# Fitting an antibody to the charged surface of ThiS

How does a binder grip a surface where acids, bases and oily side chains lie close together? Covering a charge displaces water and usually calls for a polar partner in return, while nonpolar patches call for a close fit. This site on ThiS, a bacterial sulfur carrier protein, poses both problems to an antibody Fv.

Target sequence: MLQILPSALFNNEVVVEIIVNGKKAECGEGKTVCELLSGLCVAPERTVVELRGEILSRELFAETVLCEGDKIEIIRFVGGG

Starting antibody: VH: QVQLVQSGAEVKKPGASVKVSCKASGYTLTDDWVHWVRQAPGQGLEWMGEIFFSDGDTNYNEKFKSRVTMTRDTSTSTVYMELSSLRSEDTAVYYCARSYDPTHYDLWGQGTTVTVSS VL: DIQMTQSPSSLSASVGDRVTITCRASQGIRLILAWYQQKPGKAPKLLIYSAKKLETGVPSRFSGSGSGTDFTFTISSLQPEDIATYYCQQIYGSPVTFGQGTKLEIK

The predicted pose of the binder on its target:
Amino acid sequence: MLQILPSALFNNEVVVEIIVNGKKAECGEGKTVCELLSGLCVAPERTVVELRGEILSRELFAETVLCEGDKIEIIRFVGGG
Amino acid sequence: QVQLVQSGAEVKKPGASVKVSCKASGYTLTDDWVHWVRQAPGQGLEWMGEIFFSDGDTNYNEKFKSRVTMTRDTSTSTVYMELSSLRSEDTAVYYCARSYDPTHYDLWGQGTTVTVSS
Amino acid sequence: DIQMTQSPSSLSASVGDRVTITCRASQGIRLILAWYQQKPGKAPKLLIYSAKKLETGVPSRFSGSGSGTDFTFTISSLQPEDIATYYCQQIYGSPVTFGQGTKLEIK
Repeated sequence: MLQILPSALFNNEVVVEIIVNGKKAECGEGKTVCELLSGLCVAPERTVVELRGEILSRELFAETVLCEGDKIEIIRFVGGG
Repeated sequence: QVQLVQSGAEVKKPGASVKVSCKASGYTLTDDWVHWVRQAPGQGLEWMGEIFFSDGDTNYNEKFKSRVTMTRDTSTSTVYMELSSLRSEDTAVYYCARSYDPTHYDLWGQGTTVTVSS
Repeated sequence: DIQMTQSPSSLSASVGDRVTITCRASQGIRLILAWYQQKPGKAPKLLIYSAKKLETGVPSRFSGSGSGTDFTFTISSLQPEDIATYYCQQIYGSPVTFGQGTKLEIK
């Protein structure tokens, strides 16, 4: 009698819960701020990021990893349009 | 040495136009904003507008929008600000300033004195 | 437009004094405020950005604090080379605006 085990394929993704502009969101564990902005189609050169109550310098977007419970404010510098 | 180098002083009559250049030296402008800020004698700083170097997108202060044009030349890493229909009140030092991180200006040109007199 | 009001407009202090300059925004700008130093005949120079971050190469006697609408710039021990006019700047909203400036002199 063989027992069919569930596929483990969907268990490989680990997510963390963050707060983006006051709303709960999930992102993959290890995702950077740069990757979050890319997924939101937001240009980093026109964007100010406040993370954990501090302004995050643009040059740090690619190396800054989002963690469980992080509060991030994404402020777009809109040049019209 | 990384710097923004502006064109020389200009003397103009009312009604004329002036075009000031701002060239990056020691590095190449890419994904940077360049802003223009002027300062009348004995006065504070007044923002005129900005241009994104990569695509030439511009935002102008409504005060100047009908008279100002900002352009760039990617081959020379240079931006330009042209102000038309000059008046005596346009007498000022005109600065360009770079913003890589949009929260601040980390590099300023030396300034260009524009004098408008009859 | 977001108005930036600096206080005081001018001050005179002695070498070694603690100097404080304030900047008030007419509406909330979060932490998006910078401080510049301008010496006569020179372009402004960035000292502080994002309300409290010290620019590279700026002496540690300079500092900034505040958020929202009320911001403070401090020189912990005034030096002779600090004679200048100081400006705050918001870039949170368009148009970009500066405070009217604070002229600092040594007594």

Every structure and effect on binding here is a computed estimate, presumably sensible but never measured. Numbering runs sequentially along each chain. Each candidate is made from, and compared with, the best design so far, called the reference.

## Candidate 1: light-chain K52->H

What happens when histidine replaces this CDR-L2 lysine?

Prediction: The modelled interface improves. The lysine forms a salt bridge with target E54, and the histidine makes a hydrogen bond to the same glutamate. A full positive charge may be unnecessary here, and a shorter, less flexible side chain may cost less to hold in place. This candidate becomes the reference.

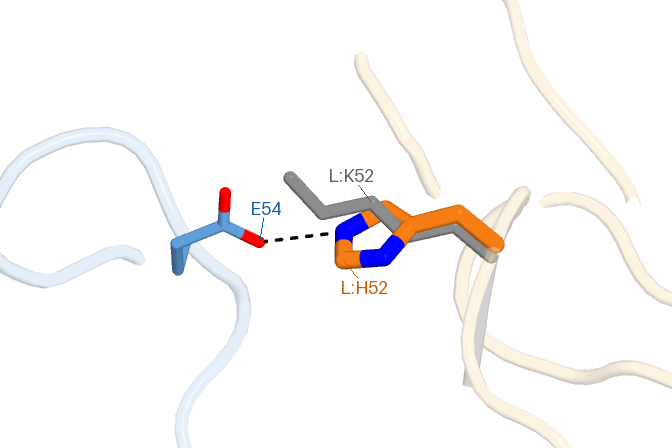
Light-chain K52->H beside target E54, with the old side chain gray, the new one orange and target residues blue. Dashes in these pictures mark polar contacts in a single prediction; some don't hold up in repeat predictions, and the text doesn't count them.

## Candidate 2: light-chain R30->W

How does tryptophan compare with arginine in CDR-L1?

Prediction: Predicted affinity is lower. The arginine forms a salt bridge with target E50 and rests against target E73 and I75. Tryptophan lies against target V48, E50 and I75, plausibly covering the acid without balancing its charge. Heavy-chain contacts shift too, including loss of the salt bridge from D55 to target R46. The arginine stays.

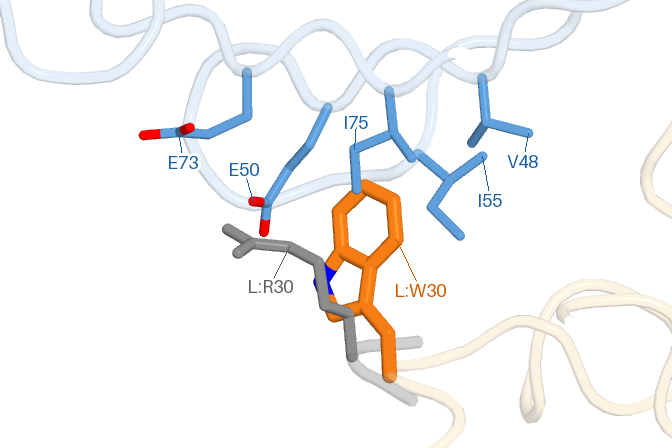
Light-chain R30->W with target V48, E50, I55, E73 and I75.

## Candidate 3: light-chain S50->N

Does exchanging a hydroxyl for an amide in CDR-L2 matter?

Prediction: Predicted binding is improved. Both serine and asparagine sit against target I55. Elsewhere, hydrogen bonds to the target backbone disappear, from heavy-chain N59 to G80 and from light-chain K53 to I55, so the contacts do not explain the gain. The mutation joins the reference.

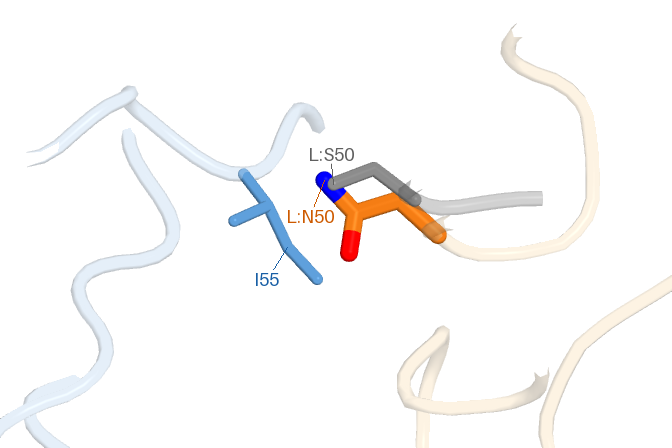
Light-chain S50->N next to target I55.

## Candidate 4: light-chain K53->N

What if this CDR-L2 lysine becomes a neutral asparagine?

Prediction: Predicted binding is essentially unchanged. In the reference, the lysine only grazes target E54, and asparagine finds no lasting contact. There seems to be little to lose by shortening this side chain. The reference keeps its lysine.

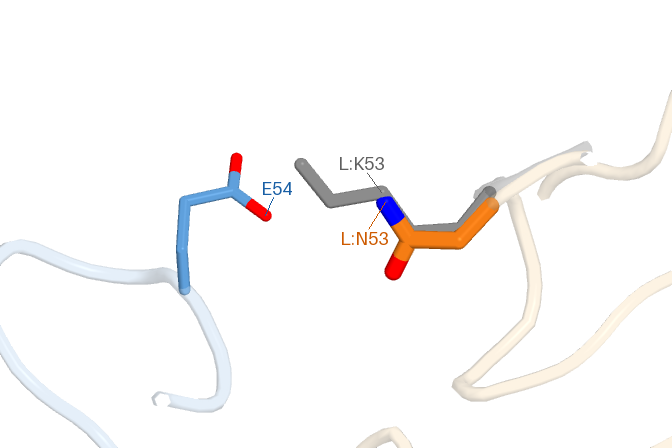
Light-chain K53->N with target E54.

## Candidate 5: heavy-chain D57->Q

How does the interface respond to glutamine in place of this CDR-H2 aspartate?

Prediction: Predicted affinity stays about level. The salt bridge to target R46 becomes a hydrogen bond, and glutamine also reaches target G81. An amide can accept a hydrogen bond from arginine, which, with the added contact, may offset the missing charge. The mutation is not carried forward.

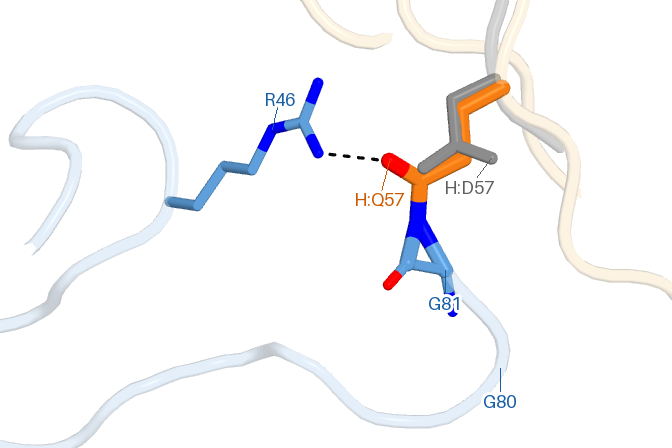
Heavy-chain D57->Q with target R46, G80 and G81.

## Candidate 6: heavy-chain F52->L and P102->H

What comes of placing leucine in CDR-H2 and histidine in CDR-H3 together?

Prediction: Predicted affinity is higher. Where phenylalanine touches target E45, leucine touches both E45 and R46. Proline lies against target V48, whereas histidine meets target F77, an aromatic neighbour that may suit its flat ring.

Heavy-chain D31 also gains a salt bridge with target R58, and heavy-chain D101 a hydrogen bond to target S57. Meanwhile, heavy-chain W33 loses contact with target R46, and light-chain I32 with target V48. Neither mutation can be credited alone, and both enter the reference.

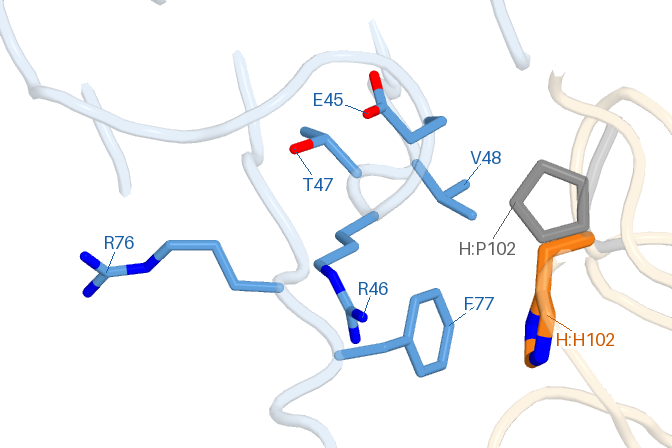
Heavy-chain P102->H with target E45, R46, T47, V48, R76 and F77.

## Candidate 7: heavy-chain D101->S

What does a smaller, uncharged side chain do at this CDR-H3 position?

Prediction: The modelled interface deteriorates. Aspartate nestles against target S57 and hydrogen bonds both to it and to the backbone of target R58. Serine merely brushes target T47, V48, R58 and E59. Although polar, it is probably too short to reproduce those bonds. The aspartate is retained.

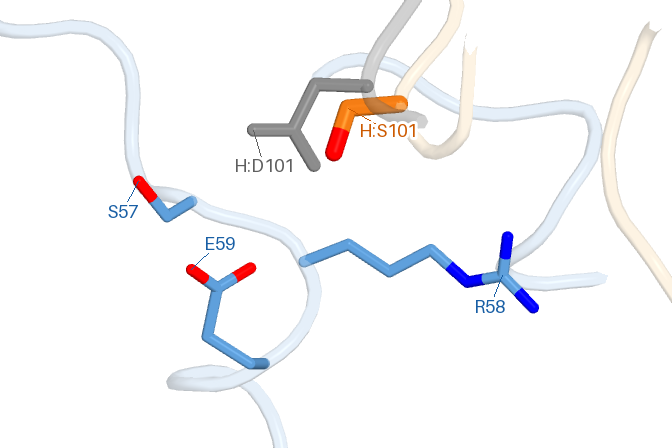
Heavy-chain D101->S with target S57, R58 and E59.

## Candidate 8: heavy-chain D31->S

How does the same substitution fare in CDR-H1?

Prediction: There is no clear change in predicted binding. Both residues hydrogen bond to target R58 through their own backbone, and serine replaces the salt bridge to that arginine with a side-chain hydrogen bond. Keeping the polar link may matter more here than keeping the charge. The reference stands.

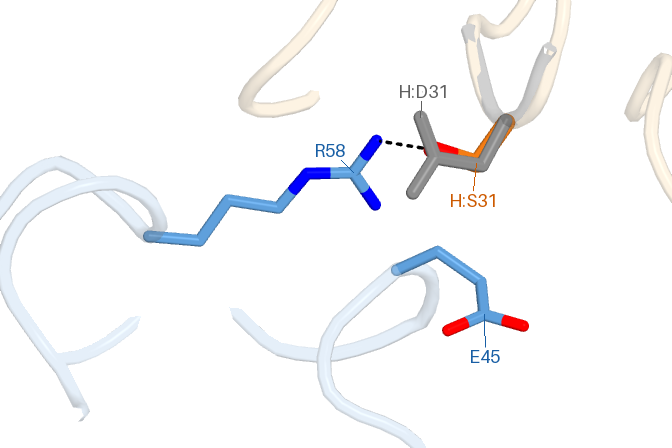
Heavy-chain D31->S with target E45 and R58.

## Candidate 9: light-chain K53->Y

What does tyrosine bring to this CDR-L2 position?

Prediction: Predicted binding is reduced. Tyrosine makes a hydrogen bond to target E54, which lysine hardly reaches, so the contacts alone do not account for the result. Since asparagine is tolerated, the ring's bulk is a likelier cause than the lost charge. An extra hydrogen bond does not guarantee a gain, and the mutation is dropped.

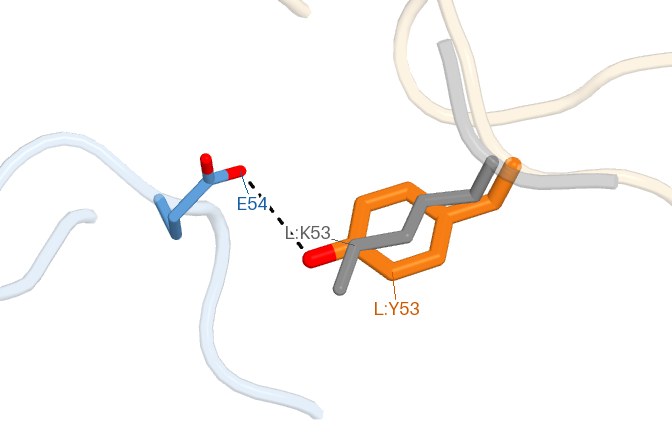
Light-chain K53->Y beside target E54.

## Candidate 10: heavy-chain D57->L and light-chain R30->S

What follows when CDR-H2 and CDR-L1 each trade a charged residue for a neutral one?

Prediction: The modelled interface deteriorates sharply. Leucine touches target R46 and G79 but cannot keep the aspartate's salt bridge to R46. Serine hydrogen bonds to target E50, giving up the arginine's salt bridge there and its contact with target E73. Losing charge pairs on both chains plausibly explains the drop, though each mutation's share is unknown. Neither is kept.

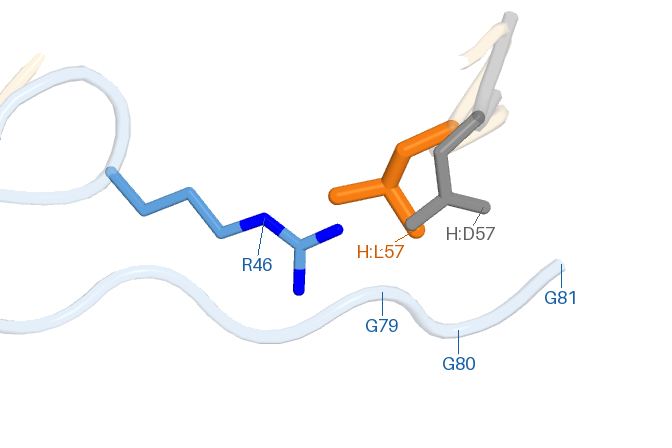
Heavy-chain D57->L with target R46, G79, G80 and G81.

## Candidate 11: heavy-chain D55->E and light-chain N50->H

How do a longer acid in CDR-H2 and a histidine in CDR-L2 combine?

Prediction: The pair lowers predicted affinity. The aspartate's salt bridge to target R46 disappears, and glutamate ends up near the like charge of target E45. Histidine touches target I55, as asparagine does. Heavy-chain D101 also loses its hold on target S57 and sits near target E59. Repulsion between acids may contribute, but the mutations cannot be separated. Both are set aside.

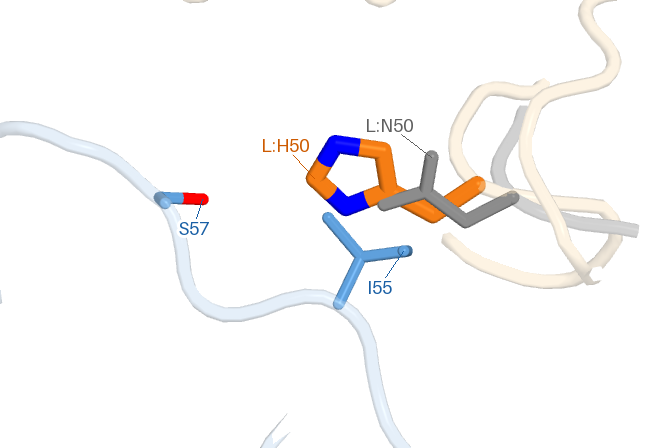
Light-chain N50->H with target I55 and S57.

## Candidate 12: heavy-chain D101->L

What if this CDR-H3 aspartate gives way to a nonpolar residue of similar shape?

Prediction: Predicted affinity is far lower. Leucine rests against target S57 and R58, but its side chain cannot make the aspartate's hydrogen bonds. Heavy-chain D31 also loses its hydrogen bond and salt bridge to target R58. New bonds from heavy-chain D57 and N59 to the backbone of the target's tail apparently fail to compensate. The reference is unaltered.

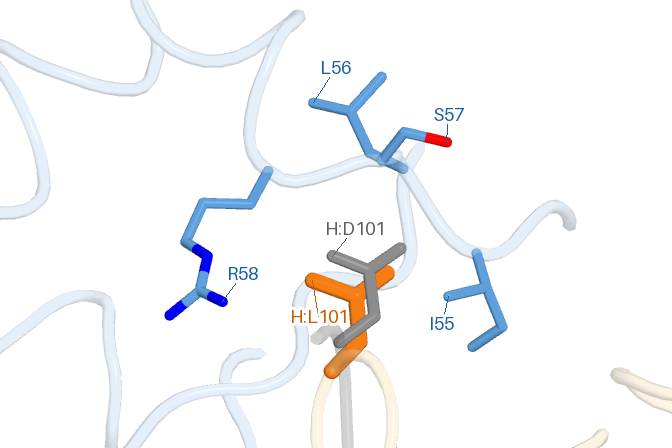
Heavy-chain D101->L with target I55, L56, S57 and R58.

## Candidate 13: light-chain R30->G

What is the effect of removing this CDR-L1 side chain altogether?

Prediction: Predicted binding is reduced. The salt bridge to target E50 and the contact with target E73 vanish, and glycine makes no stable contact in their place. Those acids presumably benefit from a long, positive partner. Arginine remains in the reference.

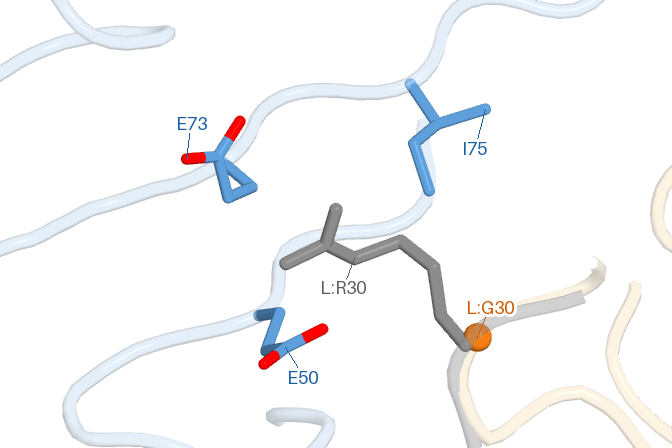
Light-chain R30->G with target E50, E73 and I75.

## Candidate 14: light-chain R30->L

How does leucine behave at the same position?

Prediction: The modelled interface deteriorates. Leucine meets target I75 in place of the arginine's partners, E50 and E73. Heavy-chain W33 regains contact with target R46, and heavy-chain D57 bonds to the backbone of target G79. As with tryptophan, nonpolar contact seems a poor exchange for the charge pair, and the mutation is left behind.

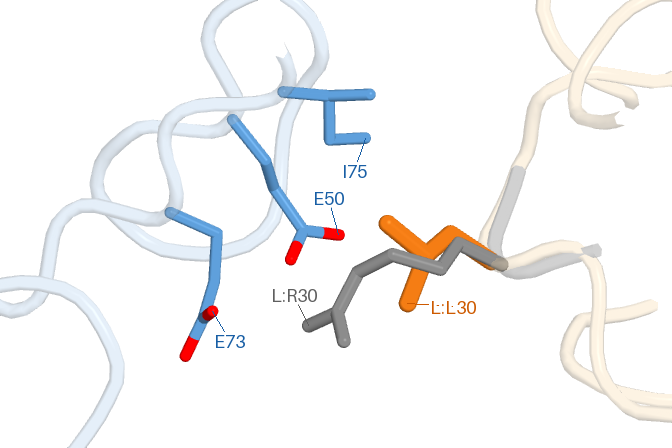
Light-chain R30->L with target E50, E73 and I75.

## Candidate 15: heavy-chain D31->E and D101->L

What happens when a longer acid in CDR-H1 accompanies leucine in CDR-H3?

Prediction: Predicted binding is greatly reduced. Glutamate keeps the salt bridge to target R58, but lacks the backbone hydrogen bond and approaches the negative target E45. Leucine again touches target S57 and R58 without hydrogen bonding. Because leucine alone causes a large drop, it probably suffices to explain this one, and glutamate offers no rescue. Neither is adopted.

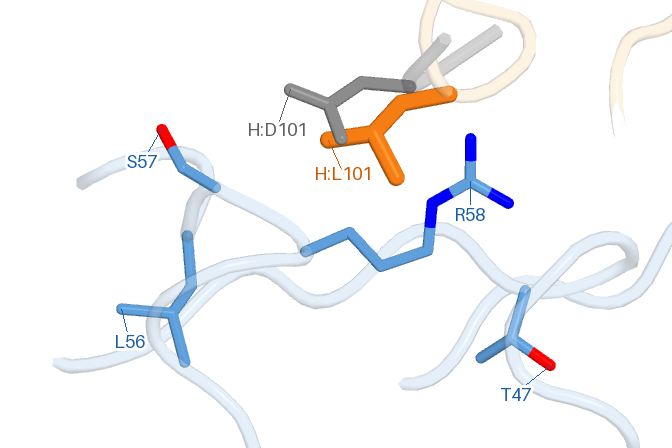
Heavy-chain D101->L with target T47, L56, S57 and R58.

## Candidate 16: heavy-chain D55->Q

Does a neutral amide at this CDR-H2 position make a difference?

Prediction: Predicted affinity is about the same. The salt bridge to target R46 is lost, and glutamine only skims target E45 and R46. Heavy-chain D57 loses its close fit against that arginine but keeps its own salt bridge, which may be enough. The reference stays as it is.

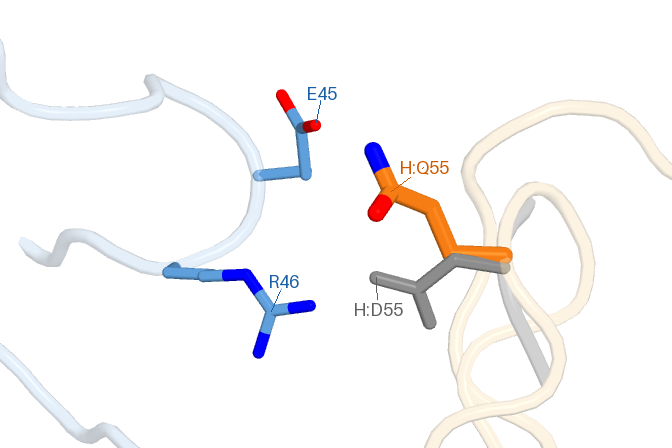
Heavy-chain D55->Q with target E45 and R46.

## The resulting design and what ThiS asks of a binder

The best design is candidate 6, carrying light-chain S50->N and K52->H with heavy-chain F52->L and P102->H. Its predicted binding is greatly improved over the start, and its interface is modelled with confidence.

Final antibody: VH: QVQLVQSGAEVKKPGASVKVSCKASGYTLTDDWVHWVRQAPGQGLEWMGEILFSDGDTNYNEKFKSRVTMTRDTSTSTVYMELSSLRSEDTAVYYCARSYDHTHYDLWGQGTTVTVSS VL: DIQMTQSPSSLSASVGDRVTITCRASQGIRLILAWYQQKPGKAPKLLIYNAHKLETGVPSRFSGSGSGTDFTFTISSLQPEDIATYYCQQIYGSPVTFGQGTKLEIK

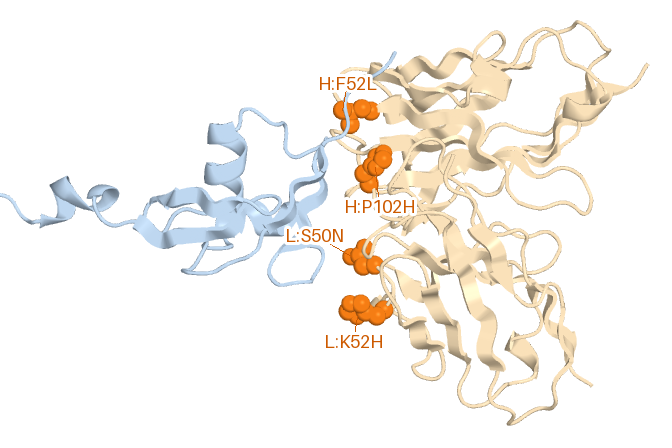
The whole final complex, with the target pale blue, the antibody pale orange and side chains that differ from the start as orange spheres.

The predictions most clearly favor keeping heavy-chain D101 and light-chain R30. The aspartate supplies hydrogen bonds to target S57 and the R58 backbone, which neither serine nor leucine replaces. The arginine pairs with target E50, and tryptophan, glycine and leucine all lower predicted affinity.

Around the target's arginines, the predictions allow more freedom. Heavy-chain D31 can become serine while still engaging target R58. Either heavy-chain D55 or D57 can become glutamine while the other remains acidic beside target R46.

In CDR-L2, they favor light-chain N50 against target I55 and light-chain H52 hydrogen bonding to target E54. Heavy-chain L52 and H102 are favored as a pair, the first against target E45 and R46 and the second against target F77. Heavy-chain T103 and light-chain Y92 cover the nonpolar target V48 and I75, though neither is varied here.

The predictions disfavor tyrosine at light-chain position 53 and, less certainly, longer acids that approach target E45. Above all, they argue against trading the polar bonds of heavy-chain D101 or light-chain R30 for nonpolar contact.